A nanobody against a YCII-related domain-containing protein

Our story began with an arginine on a target helix, where aromatic and acidic side chains of a nanobody met. The target was a YCII-related domain-containing protein from Actinomycetes, and the site ran from that helix through a loop to an arginine-rich strand. Every structure and effect described here came from computer prediction, not measurement.

Target sequence: MTKYVVEFQYNVDREGRQSRHPEHASNLNRLAEDGVLLLAGPLTDDNAGLLLYEAEDRDHLQRLLDDEPYVRGGLVARIRVREWAPGKGSWIAPKHEHGPSQRETAPRTGHSRSPEGNELS

Starting binder: QWQLVESGGGLVQAGGSLRLSCTASGFNVRNHAMGWYRQTAGNEREWVAFIRPSGSTDYADSVKGRFTISRDNAKNTVYLQMNSLKPEDTAVYYCATYLRTGDETKLYWGQGTPVTVSS

Predicted structure:
């Protein structure tokens, strides 16, 4: 499984996408439930969306993108795809520290949670 | 370098049929998802039909059962067979596909072929 950063650049504004939004949201929710979509949402400074996928390979990702209602609908002028390897962030389980910083005695396991993809993008 | 050319549009009576063609050059249609779209004046383009490299197809609800997308890989051509045409099917019809260059994939359109369905 490989993680991908995907950016959609839309060719219509948010109002022009609204009639197709229910299908788009339904697809994103299904992919999130399946663990395929890690995160999605609009880029607030552009007419664009950012989506984080986990797929078997680039060909599997392409099949998922071909099924995306905004992509199939011709509402996405450009798609940028970059493979990525996230190594740090609040979703990465905390490592037990090695050095003597502040004392702590309670054993705790960091709890990573799956991203929820309910945003419009 | 690459090109999409639609043809087969025209004037047809309601209840009639037309077959649209989209011939590609510069890439192979067998390797790309291909779509048909339509646009009426003053409105946004509407997706109509889609065919994937696997050969699987999808249709907008408004055309299911009346329109069929297909392709001929040897002719590098995608077709839209339109049956039981209605006046609301009047539009300019476009084929389109996504083509990859580097880390970007862009949607490219043909020039369109006009279809008029008279009542």
């Amino acid at each position: 499984m490989t993680k991908y950063v995907v950016e959609f650049q839309y060719n219509v504004d948010r109002e022009g996408r609204q009639s197709r939004h229910p299908e788009h949201a339904s697809n994103l929710n299904r992919l999130a439930e399946d663990g395929v979509l890690l995160l999605a949402g609009p880029l607030t400074d552009d007419n664009a969306g950012l989506l984080l996928y986990e797929a078997e390979d680039r060909d599997h990702l392409q099949r998922l993108l071909d099924d995306e209602p905004y992509v199939r609908g011709g509402l996405v002028a450009r798609i940028r795809v970059r493979e990525w390897a996230p190594g740090k962030g609040s979703w990465i389980a905390p490592k037990h520290e090695h050095g003597p910083s502040q004392r702590e005695t309670a054993p705790r396991t960091g709890h990573s949670r799956s991203p929820e993809g309910n945003e419009l993008s | 370098q690459w090109q999409l050319v639609e043809s087969g549009g025209g004037l047809v009576q309601a209840g009639g049929s037309l077959r649209l063609s989209c011939t590609a050059s510069g890439f192979n249609v067998r390797n790309h998802a291909m779509g048909w779209y339509r646009q009426t004046a003053g409105n946004e383009r509407e997706w109509v039909a889609f065919i994937r490299p696997s050969g699987s197809t999808d249709y907008a609800d408004s055309v299911k059962g009346r329109f069929t997308i297909s392709r001929d890989n040897a002719k590098n051509t995608v077709y839209l067979q339109m049956n039981s045409l209605k006046p609301e099917d009047t539009a300019v019809y476009y084929c389109a596909t996504y083509l990859r260059t580097g880390d970007e994939t862009k949607l490219y359109w043909g020039q369109g072929t006009p279809v008029t369905v008279s009542s």

Numbering ran sequentially along each chain, without an antibody scheme. That arginine was the target's R72, contacted by the binder's Y37, W47, F50 and D58, while the binder's CDR3 loop paired with the target strand.

The first trial's binder, carrying Y98D, was predicted to bind far less well than the start. In CDR3, Y98 had rested against the target's V71, V76 and I79 and hydrogen-bonded to the V76 backbone. The variant could not be placed reliably, perhaps because a short, charged side chain suited that greasy patch poorly.

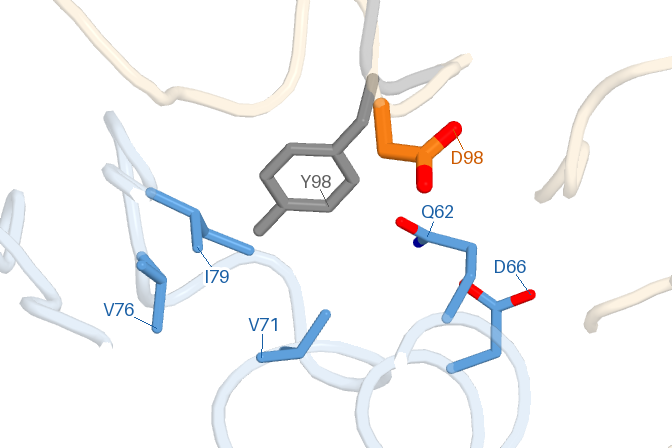
Y98D overlaid on the earlier pose near target V71, V76 and I79, with the old side chain gray, the new one orange and target residues blue. Here and below, any dashes link polar atoms that lie close in one sampled model; only those that persist from model to model count as bonds in the text.

Applied together to the start, R52Y, D58W and Y98I strongly disfavored predicted binding. In CDR2, R52 and D58 had formed salt bridges with the target's D67 and R72, respectively. Both charges went along with the ring at 98, so no single edit could be blamed.

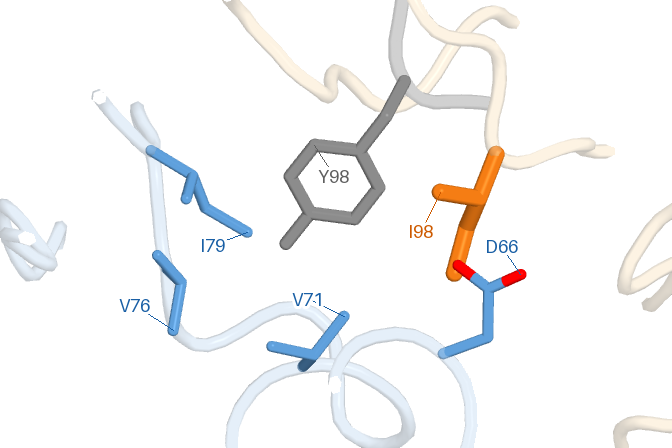
Y98I near target D66, V71, V76 and I79.

When R100D was applied, predicted binding went far down. The binder's R100, in CDR3, had sat near the target's R58, so an acid might have replaced repulsion with attraction. The contacts did not explain the loss.

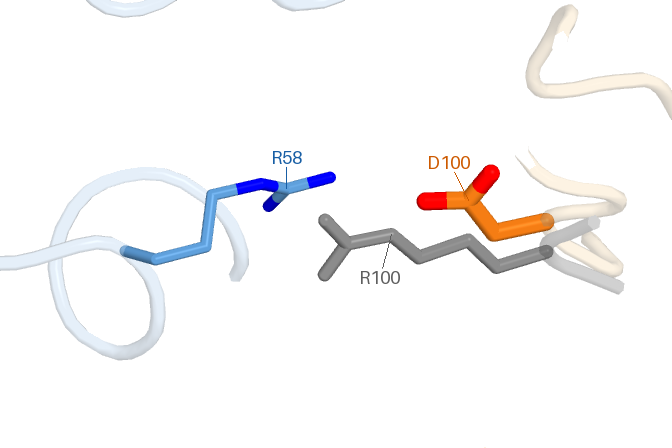
R100D overlaid on the earlier pose, beside target R58.

What R100H did to modelled binding was weaken it greatly. A mostly neutral histidine should also have eased the repulsion from target R58, yet no dependable complex emerged. Arginine apparently contributed something its contacts did not reveal.

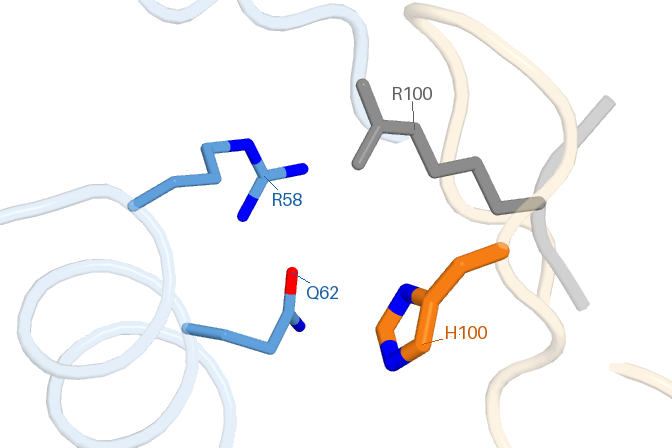
R100H beside target R58 and Q62.

The binder carrying Y98W fell far short of the start in predicted binding. Tryptophan kept an aromatic face for the target's hydrophobic patch, but added bulk and lacked tyrosine's hydroxyl. Either difference might have mattered in this design, though the variant's placement was too uncertain to tell.

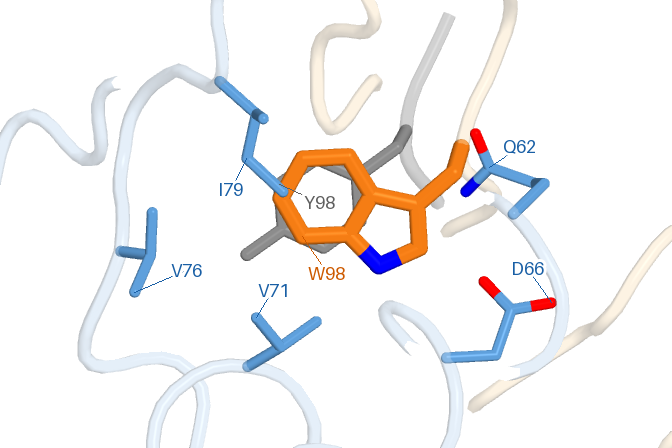
Y98W among target Q62, D66, V71, V76 and I79.

Applied as a set, F50W, Y98W and R100W heavily disfavored computed binding. The binder's F50, in CDR2, had lain against target D66 and R72. Three large rings may have crowded the interface, but Y98W alone had already produced a large loss.

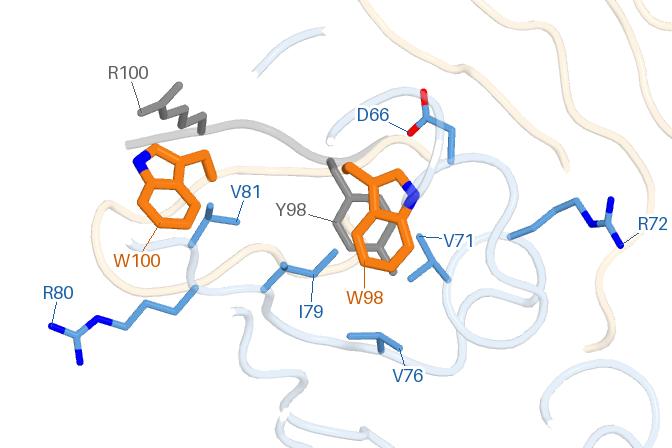
Y98W and R100W overlaid on the earlier pose, near target V71, V76, I79 and V81.

With F50Q, R52N and Y98W, expected binding dropped steeply. The two amides removed the ring that had met target R72 and the charge that had paired with target D67. Because Y98W came along again, their own cost remained unknown.

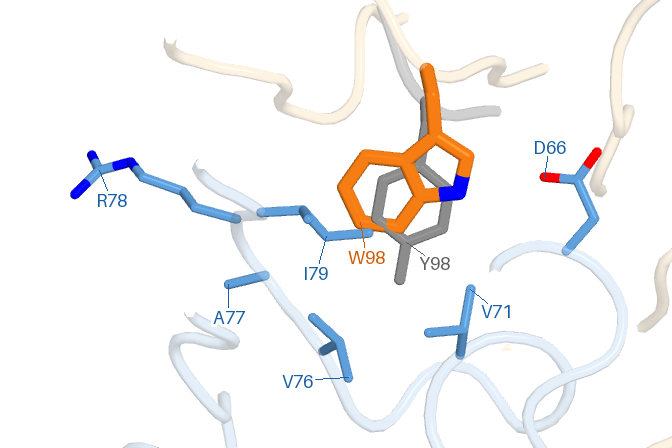
Y98W near target D66, V71, V76 and I79.

What Y98I did on its own was sharply weaken predicted binding. Isoleucine was hydrophobic, like the target patch, but had neither tyrosine's reach nor a hydroxyl for the V76 backbone. Greasiness alone seemed insufficient here.

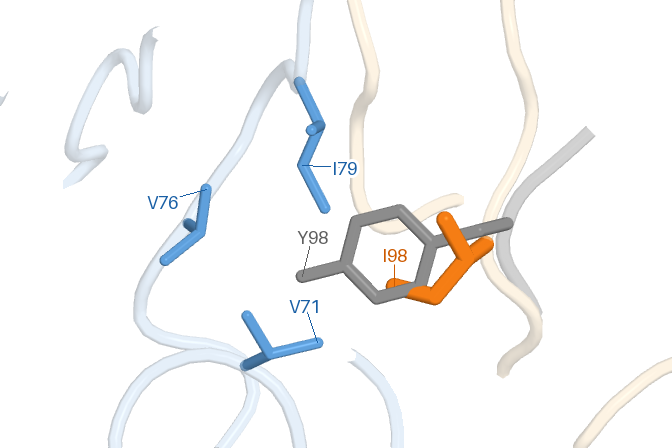
Y98I overlaid on the earlier pose, beside target V71, V76 and I79.

The binder carrying F50Y, R100P and E104Q was predicted to underperform the start by a wide margin. These edits added a hydroxyl near target D66 and R72, constrained the CDR3 backbone, and neutralized a glutamate that had only grazed target R78 and I79. Losing R100 had been costly before, but this trial could not separate the effects.

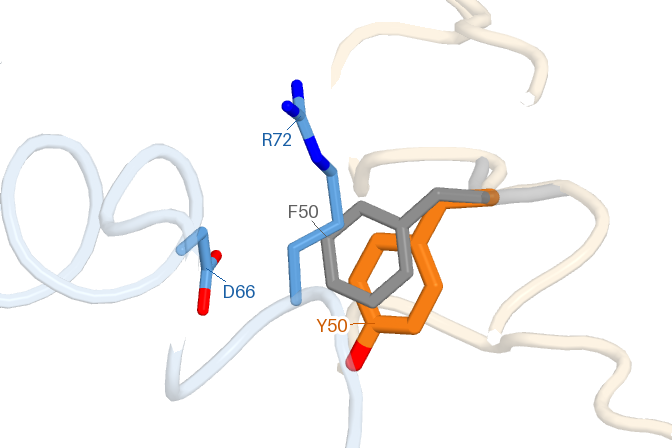
F50Y overlaid on the earlier pose, beside target D66 and R72.

Applied to the start, still the best design so far, L107E strongly disfavored modelled binding. In CDR3, L107 had nestled against target G74 and A77 and shared a backbone hydrogen bond with A77. Glutamate could in principle have kept that bond, so the likelier problem was a charge at a nonpolar contact.

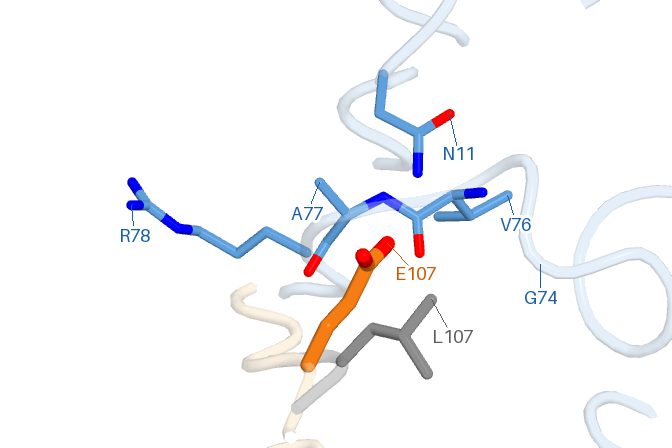
L107E overlaid on the earlier pose, near target G74, A77 and R78.

When E104I was applied, predicted binding went far up. The binder's glutamate had only brushed target R78 and I79, whereas isoleucine settled against R78 and R80. Elsewhere, the binder's E44 lost its contact with target G16. We might have expected an acid to suit two arginines, but each also had a hydrocarbon stem, and isoleucine plausibly covered those stems. Its branched shape may also have favored the extended backbone needed for strand pairing. This became the best design so far.

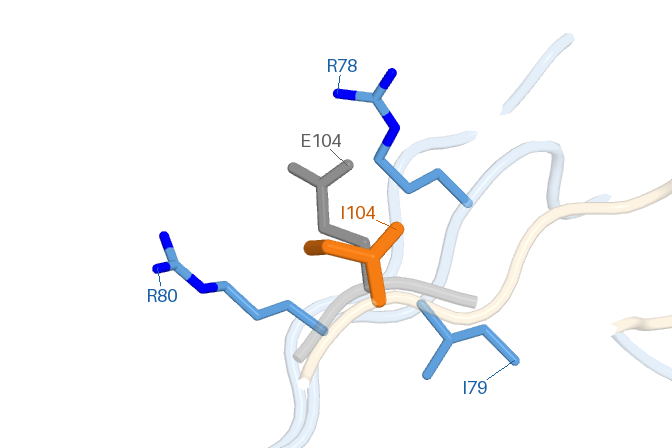
E104I beside target R78, I79 and R80.

What R52K, D58S and K106L did to that design was strengthen its predicted binding. K52 kept the salt bridge to target D67 without the old arginine's close approach to target R72. S58 gave up a salt bridge and scarcely reached R72. In CDR3, L106 lay against target R78 as lysine had, but without a positive charge. Reduced repulsion was a plausible explanation, although no edit was tested alone. All three were carried forward.

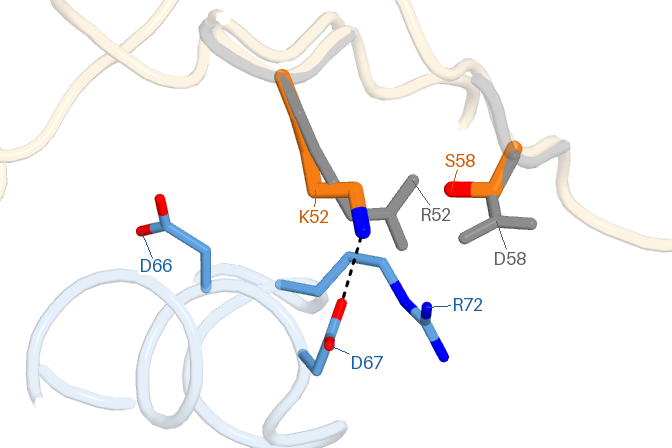
R52K and D58S near target D66, D67 and R72.

The updated binder carrying Y98W roughly matched the best design so far in predicted binding. Tyrosine had touched target V71, V76 and I79 and hydrogen-bonded to the backbones of both valines. Tryptophan kept only the packing against V71, and the binder's W47 lost contact with target R20. The same edit had been very costly in the start, so perhaps the rest of the interface now compensated. Tyrosine was retained.

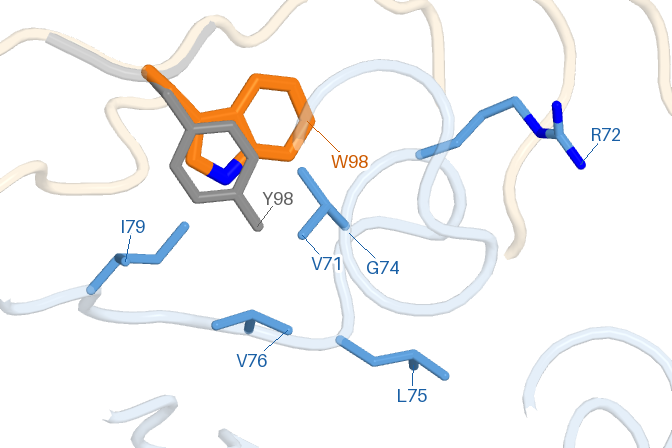
Y98W among target V71, R72, V76 and I79.

Applied to the best design so far, D103M greatly disfavored computed binding. In CDR3, D103 had formed a salt bridge with target R80 and a backbone hydrogen bond with V81. Methionine could not supply the charge, and no trustworthy arrangement was found, suggesting that the acid helped anchor this end of the paired strands.

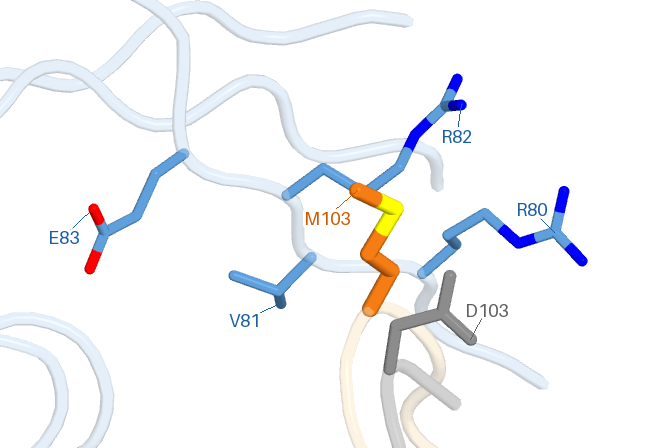
D103M overlaid on the earlier pose, near target R80, V81 and R82.

When Y98I was applied to the best design so far, predicted binding fell a long way. Tyrosine's ring and hydrogen bonds at target V71 and V76 were gone, and the binder's position became uncertain. Since this design had tolerated tryptophan, position 98 seemed to need a large aromatic side chain.

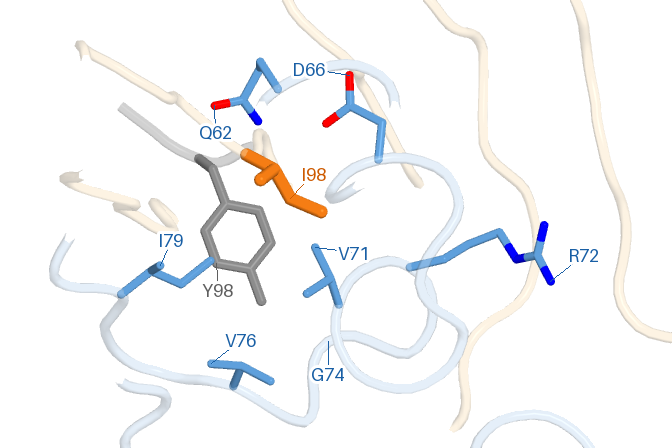
Y98I overlaid on the earlier pose, among target V71, R72, V76 and I79.

What T105L did to predicted binding was strengthen it. In CDR3, threonine had held target I79 through a backbone hydrogen bond, and leucine kept that bond while also pressing against I79. The added hydrophobic contact apparently outweighed two losses, the bond from binder Y98 to the target's V71 backbone and the packing of binder R100 against target R58. The edit was kept.

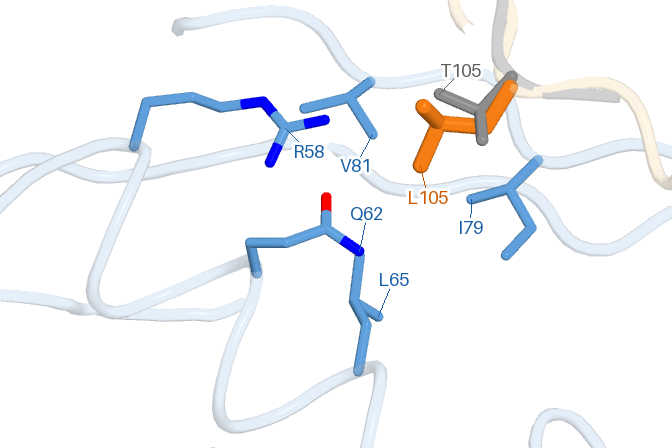
T105L near target L65, I79 and V81.

The best design overall thus carried R52K, D58S, E104I, T105L and K106L. Its interface was modelled with confidence, and it was predicted to bind far better than the start.

Final binder: QWQLVESGGGLVQAGGSLRLSCTASGFNVRNHAMGWYRQTAGNEREWVAFIKPSGSTSYADSVKGRFTISRDNAKNTVYLQMNSLKPEDTAVYYCATYLRTGDILLLYWGQGTPVTVSS

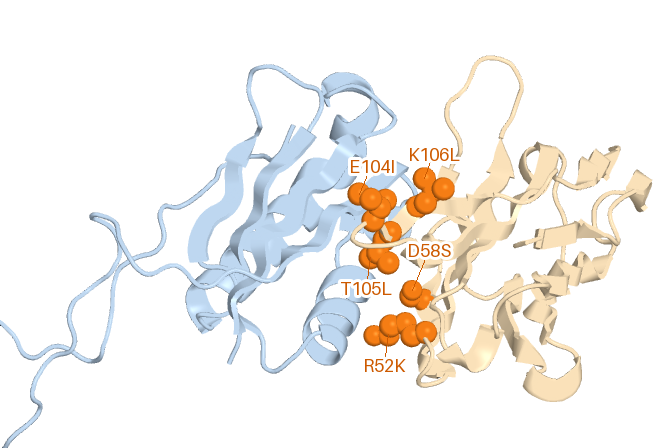
The whole final complex, with the target pale blue, the binder pale orange and side chains that differ from the start as orange spheres.

So what did this target want from a binder? The predictions favored a CDR3 that paired its backbone with the target's A77, I79 and V81. Along that stretch they favored an aspartate at binder position 103 for target R80, followed by nonpolar side chains: isoleucine at 104 and leucines at 105 and 107. Leucine at 106, lysine at 52 and serine at 58 were supported only as a group. Around target R72, the binder's aromatic Y37, W47 and F50 stayed in contact, though none was tested alone.

At binder position 98, the predictions favored tyrosine against the target's V71, V76 and I79, with tryptophan tolerated only in an otherwise improved design. They also favored keeping the binder's R100, despite the like charge nearby. The things to avoid were a small or nonaromatic residue at 98, an acid at 107, loss of the acid at 103, and the assumption that every target arginine called for a negative charge.